# Fitting a minibinder to a helix and loop on an AbiEii/AbiGii toxin

This site posed a problem of mixed chemistry. Aromatic and aliphatic side chains lay among charged ones, next to a loop with exposed backbone groups, so a binder had to cover greasy surface without stranding polar atoms. The target was a bacterial nucleotidyl transferase of the AbiEii/AbiGii toxin family, and the binder was a helical protein of 66 residues. All structures and binding effects were computed, not measured.

Target sequence: MELQKKLVNLCAALNRAGIKYVVVGGCAVILHGYFRTTHDIDLLVEPSLENIRRLKKALYAFLGSDEVFDIRDDDIMRYAVVRFAPESEAIAIDLIGKIGKITFETTTNDIEEVEIEGIKIPVYGLTTLIETKKGVRAKEDLLFLRCKKEYIEREHK

Starting binder: SAIRAYFDLKMTFARNPELHAARGPEVRAIVERALDRSTDPDLRIILRQLIKILGATPEELAIYGQ

Co-folded model of the target and the binder:
């Protein structure tokens, strides 16, 4: 629960700062209603210098860790994924510039908005998550995502 | 199907705090017994999810009750 509260509050801070981002990965599955924990917050971000500079300021204001300034402004553009895991927090934030061929600019058609406690959070849609979900927990996450997609589609008939 | 029953029960309980408080523990115990007898791995995942929702706090339902 502590991480999930931090996720919602982080997203509120990113929204106030006008950051271009989408929640992806395990947190996106959680926001779609799958009950599990995670240690990671995965954010697909627009990698422009302006967006990243604003993002770093927002992360510093939210977490208070000077380690955010070890991230160079162009690291996300150069490396596609940058992991921010400050030692003072039991949390890791992955800042992702692209997933395969998917970037922030190309993913706009399948972004859903999840509202939690008045905070509107941009999240990968079920179709995009199903197409991109990889890793150790992928089997259970995919089962849930496919089941929810089927359930929603049946309700619209 | 078991999947449809899961989402129907989840949404019913997640969206009705009075029902969740009154009947959640009872229904959770029923689903736990069903899980004990289940051998289908996919069904077991779904039943564990339902058990978690039925025992969830209001704060957890705000996040996981989507």
């Amino acid at each position: 629960m502590e991480l999930q509260k931090k996720l919602v509050n982080l997203c509120a801070a990113l929204n106030r700062a006008g950051i271009k981002y989408v929640v992806v990965g395990g947190c996106a599955v959680i926001l779609h209603g799958y009950f599990r924990t995670t240690h990671d917050i995965d954010l697909l971000v627009e990698p422009s210098l302006e967006n990243i500079r604003r993002l770093k300021k927002a992360l510093y204001a939210f977490l208070g860790s000077d380690e955010v300034f070890d991230i160079r402004d162009d690291d996300i553009m150069r490396y596609a994924v940058v992991r921010f895991a400050p030692e003072s927090e039991a949390i890791a934030i992955d800042l992702i510039g692209k997933i395969g061929k998917i970037t922030f600019e190309t993913t706009t058609n399948d972004i859903e908005e999840v509202e939690i406690e008045g905070i509107k959070i941009p999240v990968y849609g079920l179709t995009t998550l199903i197409e991109t979900k990889k890793g150790v927990r992928a089997k259970e996450d995919l089962l849930f995502l496919r089941c929810k997609k089927e359930y929603i589609e049946r309700e619209h008939k | 199907s078991a999947i449809r029953a899961y989402f129907d029960l989840k949404m019913t309980f997640a969206r009705n705090p009075e029902l969740h408080a009154a009947r959640g523990p009872e229904v959770r115990a029923i689903v736990e017994r069903a899980l004990d007898r289940s051998t289908d791995p996919d069904l077991r995942i779904i039943l564990r999810q339902l058990i978690k929702i039925l025992g969830a706090t209001p704060e957890e339902l705000a996040i996981y009750g989507q």

The starting design served as the first running best, and each trial was made from, and compared with, the running best at that point.

## The target's helical face and the Phe35 loop

In trial 1, F7E was predicted to diminish binding greatly. Phe7, in the binder's first helix, had nestled among the target's Phe144, Cys147, Lys148 and Tyr151. With glutamate there, no reliable complex could be modelled. A carboxylate is costly to bury and probably could not replace the ring, even with a lysine nearby.

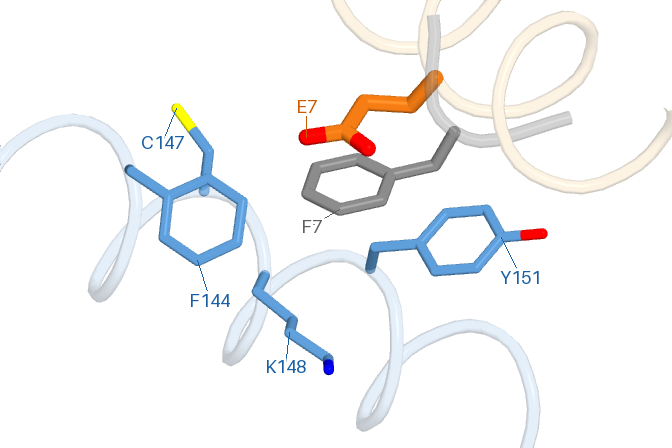
F7E overlaid on the earlier pose, with the old side chain gray, the new one orange, and target Phe144, Cys147, Lys148 and Tyr151 blue. These views use one predicted model apiece and draw its polar contacts as dashes; the text follows the consensus of the predictions, so the two can differ.

Trial 2 tested K52V+Q66Y, which was expected to make little difference. Valine in the third helix leaned on target Phe35, as lysine had. At the binder's C-terminus, Gln66 had touched target Val114, whereas tyrosine lay against Gly33 and Phe35 and hydrogen-bonded to the Gly33 backbone. Elsewhere, binder Asp8 traded a hydrogen bond to target Tyr151 for a salt bridge with Arg154, and binder Ile3 left target Cys147. These exchanges may have balanced out, and neither substitution was kept.

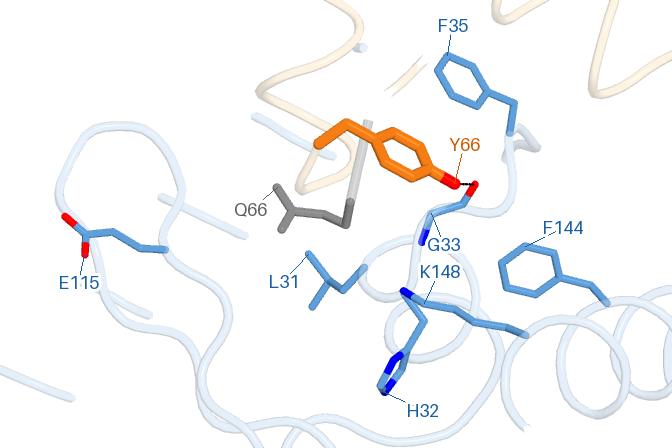
Q66Y with target Leu31, His32, Gly33, Phe35, Phe144 and Lys148.

F7H, in trial 3, brought a large predicted loss. No dependable pose remained to show contacts with the target's Phe144 and Tyr151. Histidine is aromatic but smaller and more polar than phenylalanine, which suggested that this position needed hydrophobic bulk as well as a ring.

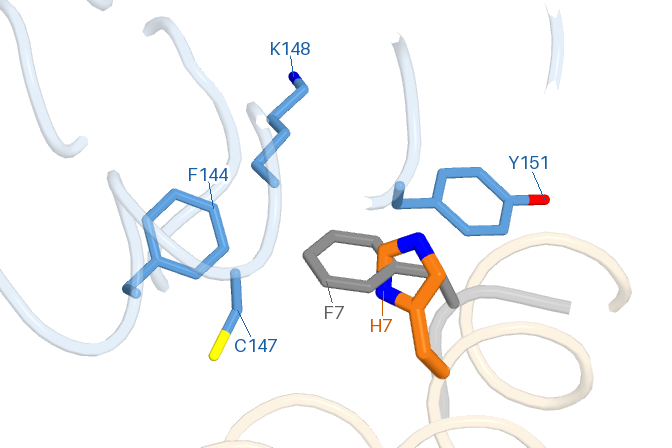
F7H superimposed on the earlier pose, beside target Phe144, Cys147, Lys148 and Tyr151.

## The binder's third and fourth helices

With I63T, the design in trial 4 was expected to be a much weaker binder. Ile63, in the fourth helix, had rested on the target's Met1, Gln4 and Ile116, and the variant could not be docked with confidence. Threonine keeps the branched shape but is shorter and carries a hydroxyl, probably a poor match for this largely nonpolar patch.

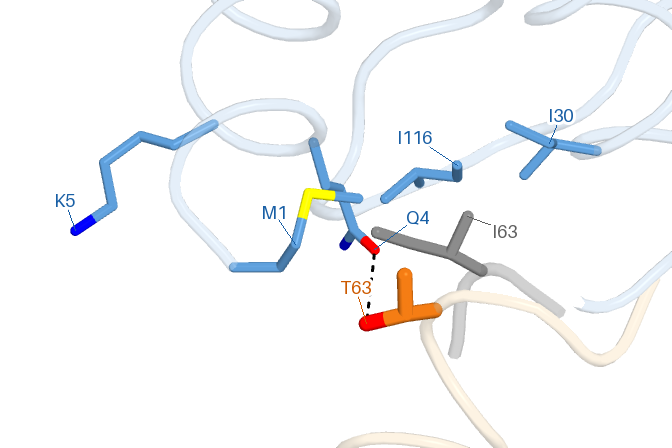
I63T near target Met1, Gln4, Lys5, Ile30 and Ile116.

Trial 5 introduced Y64G, which was expected to hurt. Binder Tyr64 had packed against target Gln4, Ile30, Tyr34 and Phe35, and hydrogen-bonded to Gln4 and the Arg36 backbone. Glycine used its own backbone to bond with target Leu31 and Lys148, while binder Lys10 lost its bond to target Gly33. The new bonds apparently could not make up for the missing side chain.

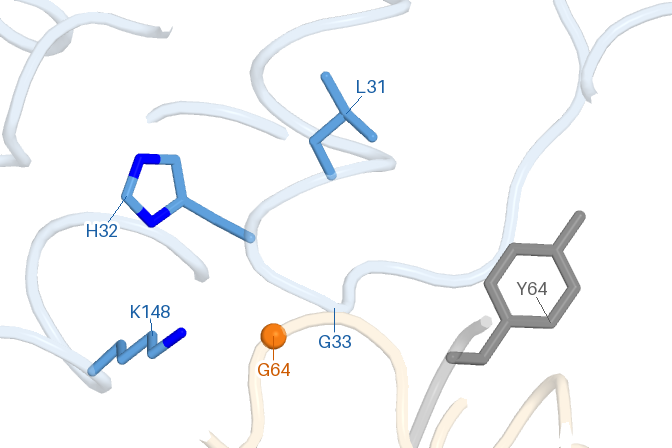
Y64G with the old binder laid onto the new pose, near target Leu31, His32, Gly33 and Lys148.

Predicted binding was essentially unchanged by K52R+T57S in trial 6. Arginine covered target Phe35 as lysine had, and loop position 57 made no lasting contact as either threonine or serine. Position 52 thus seemed tolerant, and the starting design remained the running best.

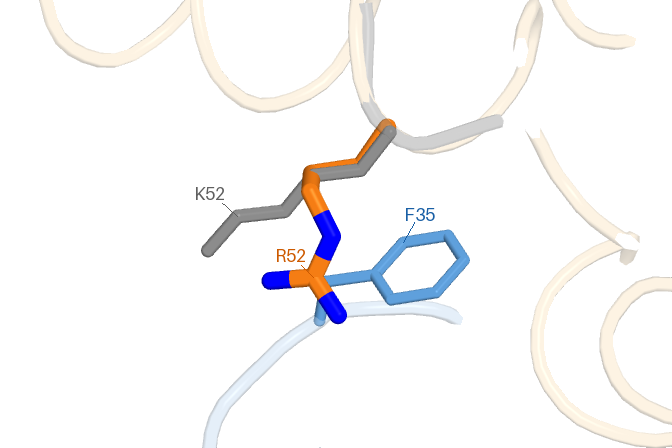
K52R beside target Phe35.

Trial 7 combined H20K+Y64F and was predicted to diminish binding sharply. His20, in the second helix, had no regular contact with the target. Phenylalanine at 64 lacked the hydroxyl available for bonding to target Gln4 and Arg36, and the variant had no trustworthy pose. Yet removing the whole side chain had cost less, so the hydroxyl alone was an incomplete explanation, and H20K may have contributed.

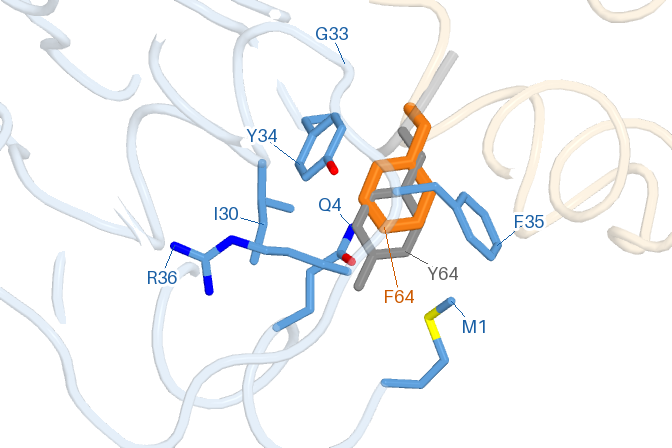
Y64F among target Gln4, Ile30, Tyr34, Phe35 and Arg36.

Q49I was expected to hurt badly in trial 8. From the third helix, Gln49 had lain against target Tyr34 and Phe35 and hydrogen-bonded to the Phe35 backbone. The isoleucine variant gave no convincing complex. Isoleucine cannot form that side-chain bond, so it may have left a backbone group covered but without a partner.

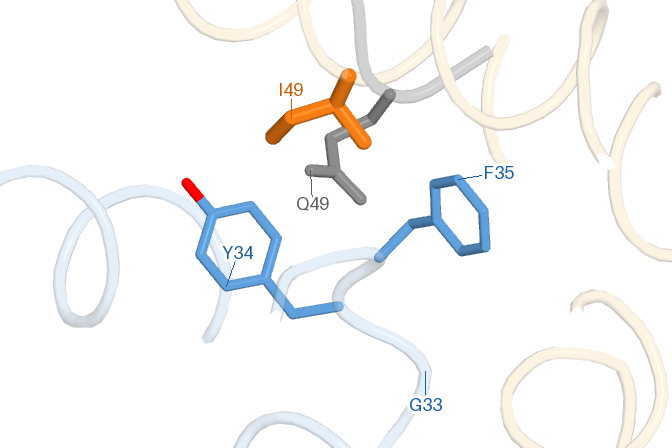
Q49I next to target Gly33, Tyr34 and Phe35.

## Around the target's Gly33 and Phe144

In trial 9, K10R was predicted to boost binding. Lys10, in the first helix, had hydrogen-bonded to the backbone of target Gly33. Arginine kept that bond and also packed against Phe144, plausibly because its flat guanidinium group can donate hydrogen bonds while lying on a ring. Binder Asp8 paired with target Arg154 too, but that had happened in trial 2 without a net benefit, making the Phe144 contact the likelier explanation. K10R was carried forward in the new running best.

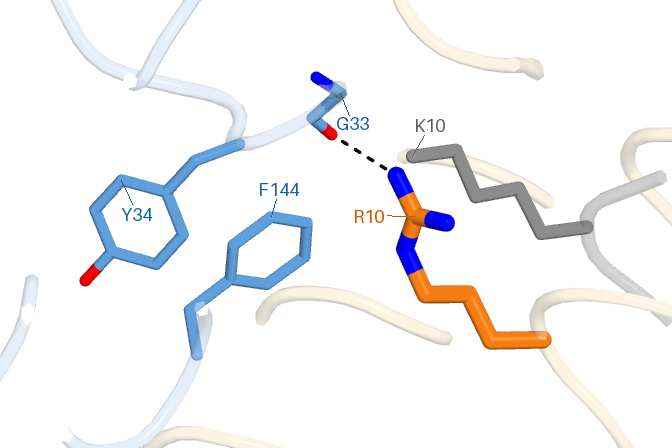
K10R with target Gly33, Tyr34 and Phe144.

Trial 10 paired I46L+I63V, for a large predicted loss. In the third helix, Ile46 had touched target Leu143, and leucine no longer did so consistently. Valine at 63 still met target Gln4 and also reached Ile116. The first helix lost its Asp8 salt bridge and Arg15's hydrogen bond to target Tyr151, though it formed other contacts. These conservative changes may have shifted the helices, but their effects could not be separated.

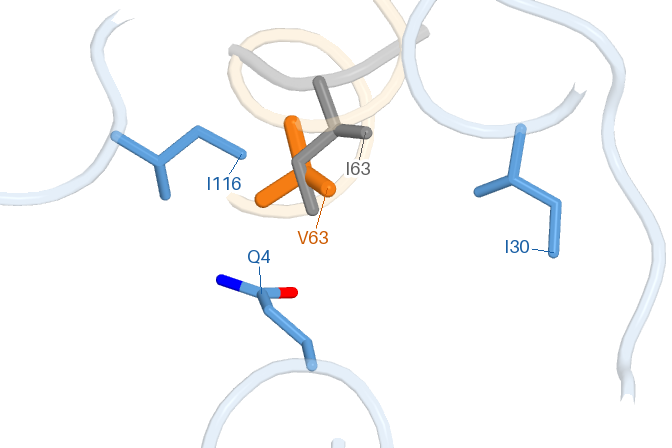
I63V near target Gln4, Ile30 and Ile116.

The F7D+Q66L variant of trial 11 was expected to be a far weaker binder. Gln66 had only grazed target Leu31, Val114 and Lys148, whereas Phe7 had been well seated between Phe144 and Tyr151. No credible pose emerged. Given the result with glutamate, aspartate at 7 was the likelier cause, although it was not tested alone.

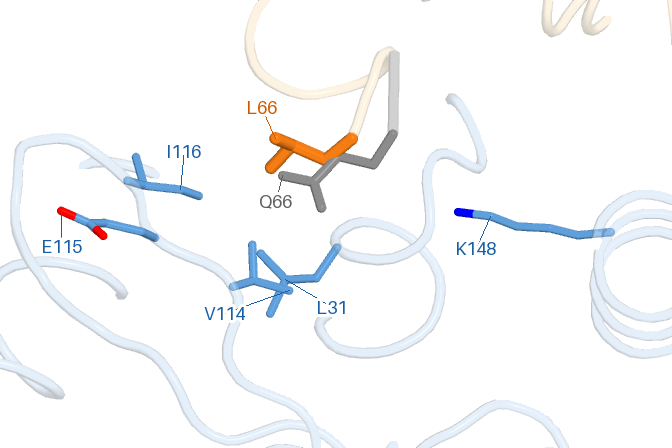
Q66L with target Leu31, Val114, Glu115, Ile116 and Lys148.

Trial 12 tried R10Y, which was expected neither to help nor to hurt appreciably. Like arginine, tyrosine bonded to the target's Gly33 backbone and packed against Phe144. This suggested that a flat group with a hydrogen-bond donor mattered more here than positive charge. The running best kept Arg10.

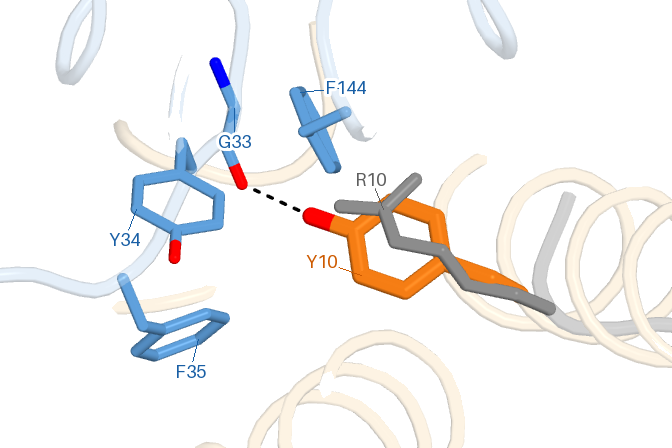
R10Y beside target Gly33, Tyr34, Phe35 and Phe144.

F7E+Q49I, in trial 13, was predicted to diminish binding severely. It removed both the ring facing target Phe144 and the amide bonded to the Phe35 backbone, and the binder found no reliable placement. Each substitution had done similar damage alone, and Arg10 did not rescue the pair.

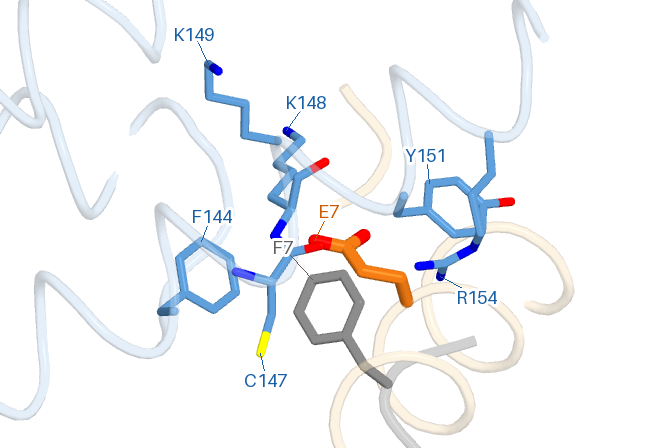
F7E overlaid on the earlier pose, with target Phe144, Cys147, Lys148, Tyr151 and Arg154.

## The binder's scaffold and the two ends of the interface

Trial 14 made P25A+L47Q, a pair that was expected to help. Neither position, in the second and third helices respectively, held a steady target contact before or after. Elsewhere, binder Ile46 gained packing with target Cys147, Glu59 formed a salt bridge with Lys5, and Tyr64 packed against Gln4. Alanine generally suits a helix better than proline, so the bundle may have settled differently, but direct contacts did not explain the gain and neither substitution could be credited alone. Both joined K10R in the running best.

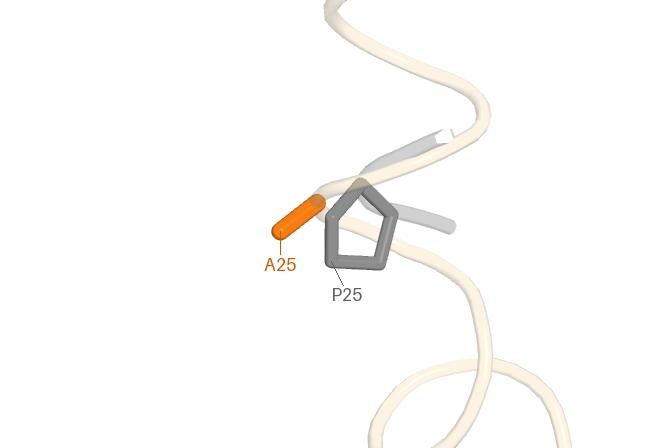
P25A, with no target residue close enough to be drawn.

For I63F+Y64V in trial 15, the result was a predicted loss. Ile63 had touched target Met1 and Gln4, and phenylalanine reached Gln4, Ile30 and Ile116. Valine at 64 met Gly33 and Phe35 but lacked tyrosine's hydrogen bonds, and binder Glu59 lost its salt bridge. Extra bulk at 63 apparently did not compensate, though its own effect remained unknown.

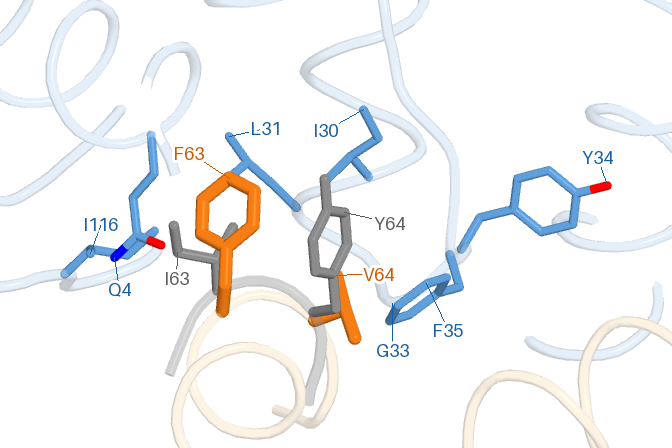
I63F+Y64V with target Gln4, Ile30, Gly33, Tyr34, Phe35 and Ile116.

Trial 16 applied F7H to the updated running best, and it was again expected to hurt greatly. Phenylalanine's packing from target Phe144 to Tyr151 gave way to an uncertain pose. The substitutions kept since trial 3 had evidently not relieved the need for a hydrophobic ring.

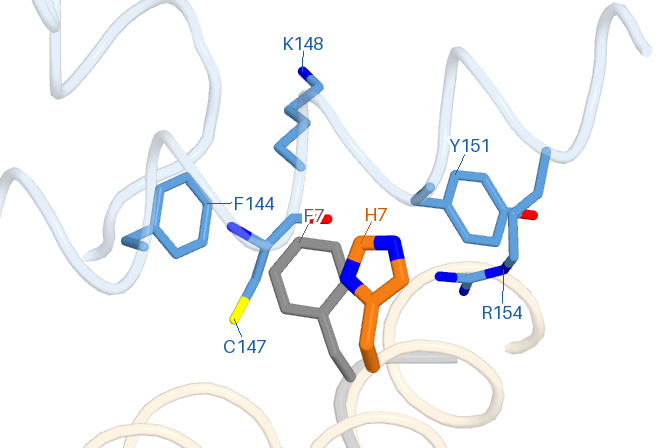
F7H superimposed on the earlier pose, near target Phe144, Cys147, Lys148, Tyr151 and Arg154.

In trial 17, R4A+Q66E was expected to give a weaker binder. The binder's Arg4 had packed against target Arg154 despite their like charges, and alanine scarcely reached it. Gln66 had rested on target Leu31, His32 and Val114, while glutamate only brushed His32 and Lys148. Lost packing at either end may have outweighed any relief from repulsion.

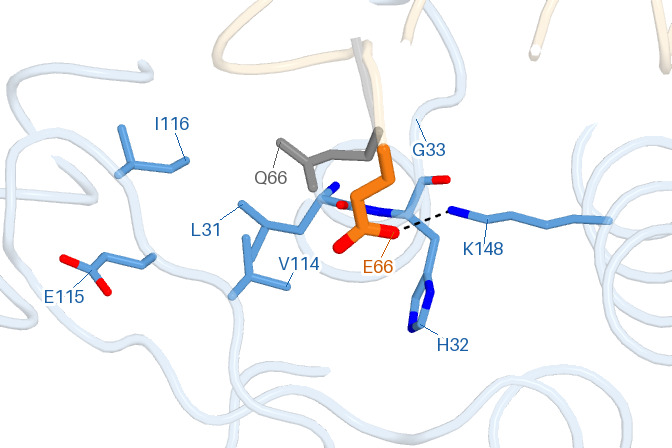
Q66E with target Leu31, His32, Val114 and Lys148.

R4E+Y64L was predicted to diminish binding in trial 18. Glutamate at binder position 4 formed a salt bridge with target Arg154 but also approached the like-charged Glu150. Leucine at 64 touched target Gly33 and Phe35, giving up tyrosine's hydrogen bonds and its packing with Gln4, Ile30 and Tyr34. That fitted the other losses at 64, although R4E was never isolated.

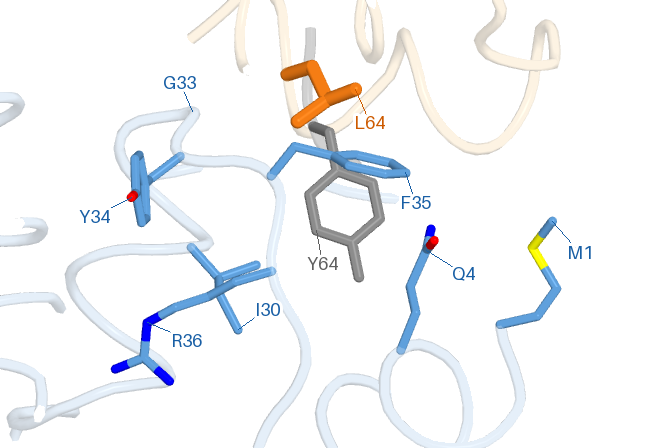
Y64L among target Gln4, Ile30, Gly33, Tyr34, Phe35 and Arg36.

## What this target wants from a binder

The overall best design came from trial 14 and carried K10R+P25A+L47Q. It had a confidently modelled interface and was expected to be a much stronger binder than the starting design.

Final binder: SAIRAYFDLRMTFARNPELHAARGAEVRAIVERALDRSTDPDLRIIQRQLIKILGATPEELAIYGQ

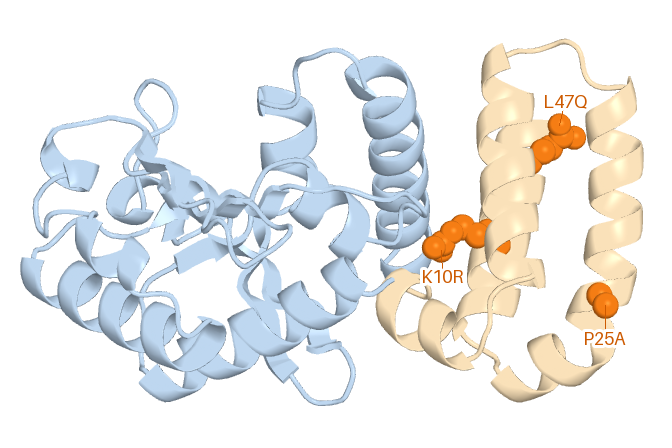
The whole final complex, with the target pale blue, the binder pale orange, and side chains that differ from the start as orange spheres.

The predictions favored a hydrophobic ring at binder position 7, against target Phe144, Cys147, Lys148 and Tyr151. Along the target's loop, they favored side chains that both packed and hydrogen-bonded to backbone: arginine or tyrosine at 10 for Gly33, glutamine at 49 for Phe35, and tyrosine at 64 for Arg36. Isoleucine was the best-supported choice at 63 and, less certainly, at 46. Position 52 accepted varied side chains against Phe35, and Ala25 with Gln47 was favored as a pair away from the interface.

The predictions argued against acids or histidine at 7, threonine at 63 and isoleucine at 49. Every design that replaced Tyr64 also fared worse, even when it gained a salt bridge or backbone hydrogen bonds in the process.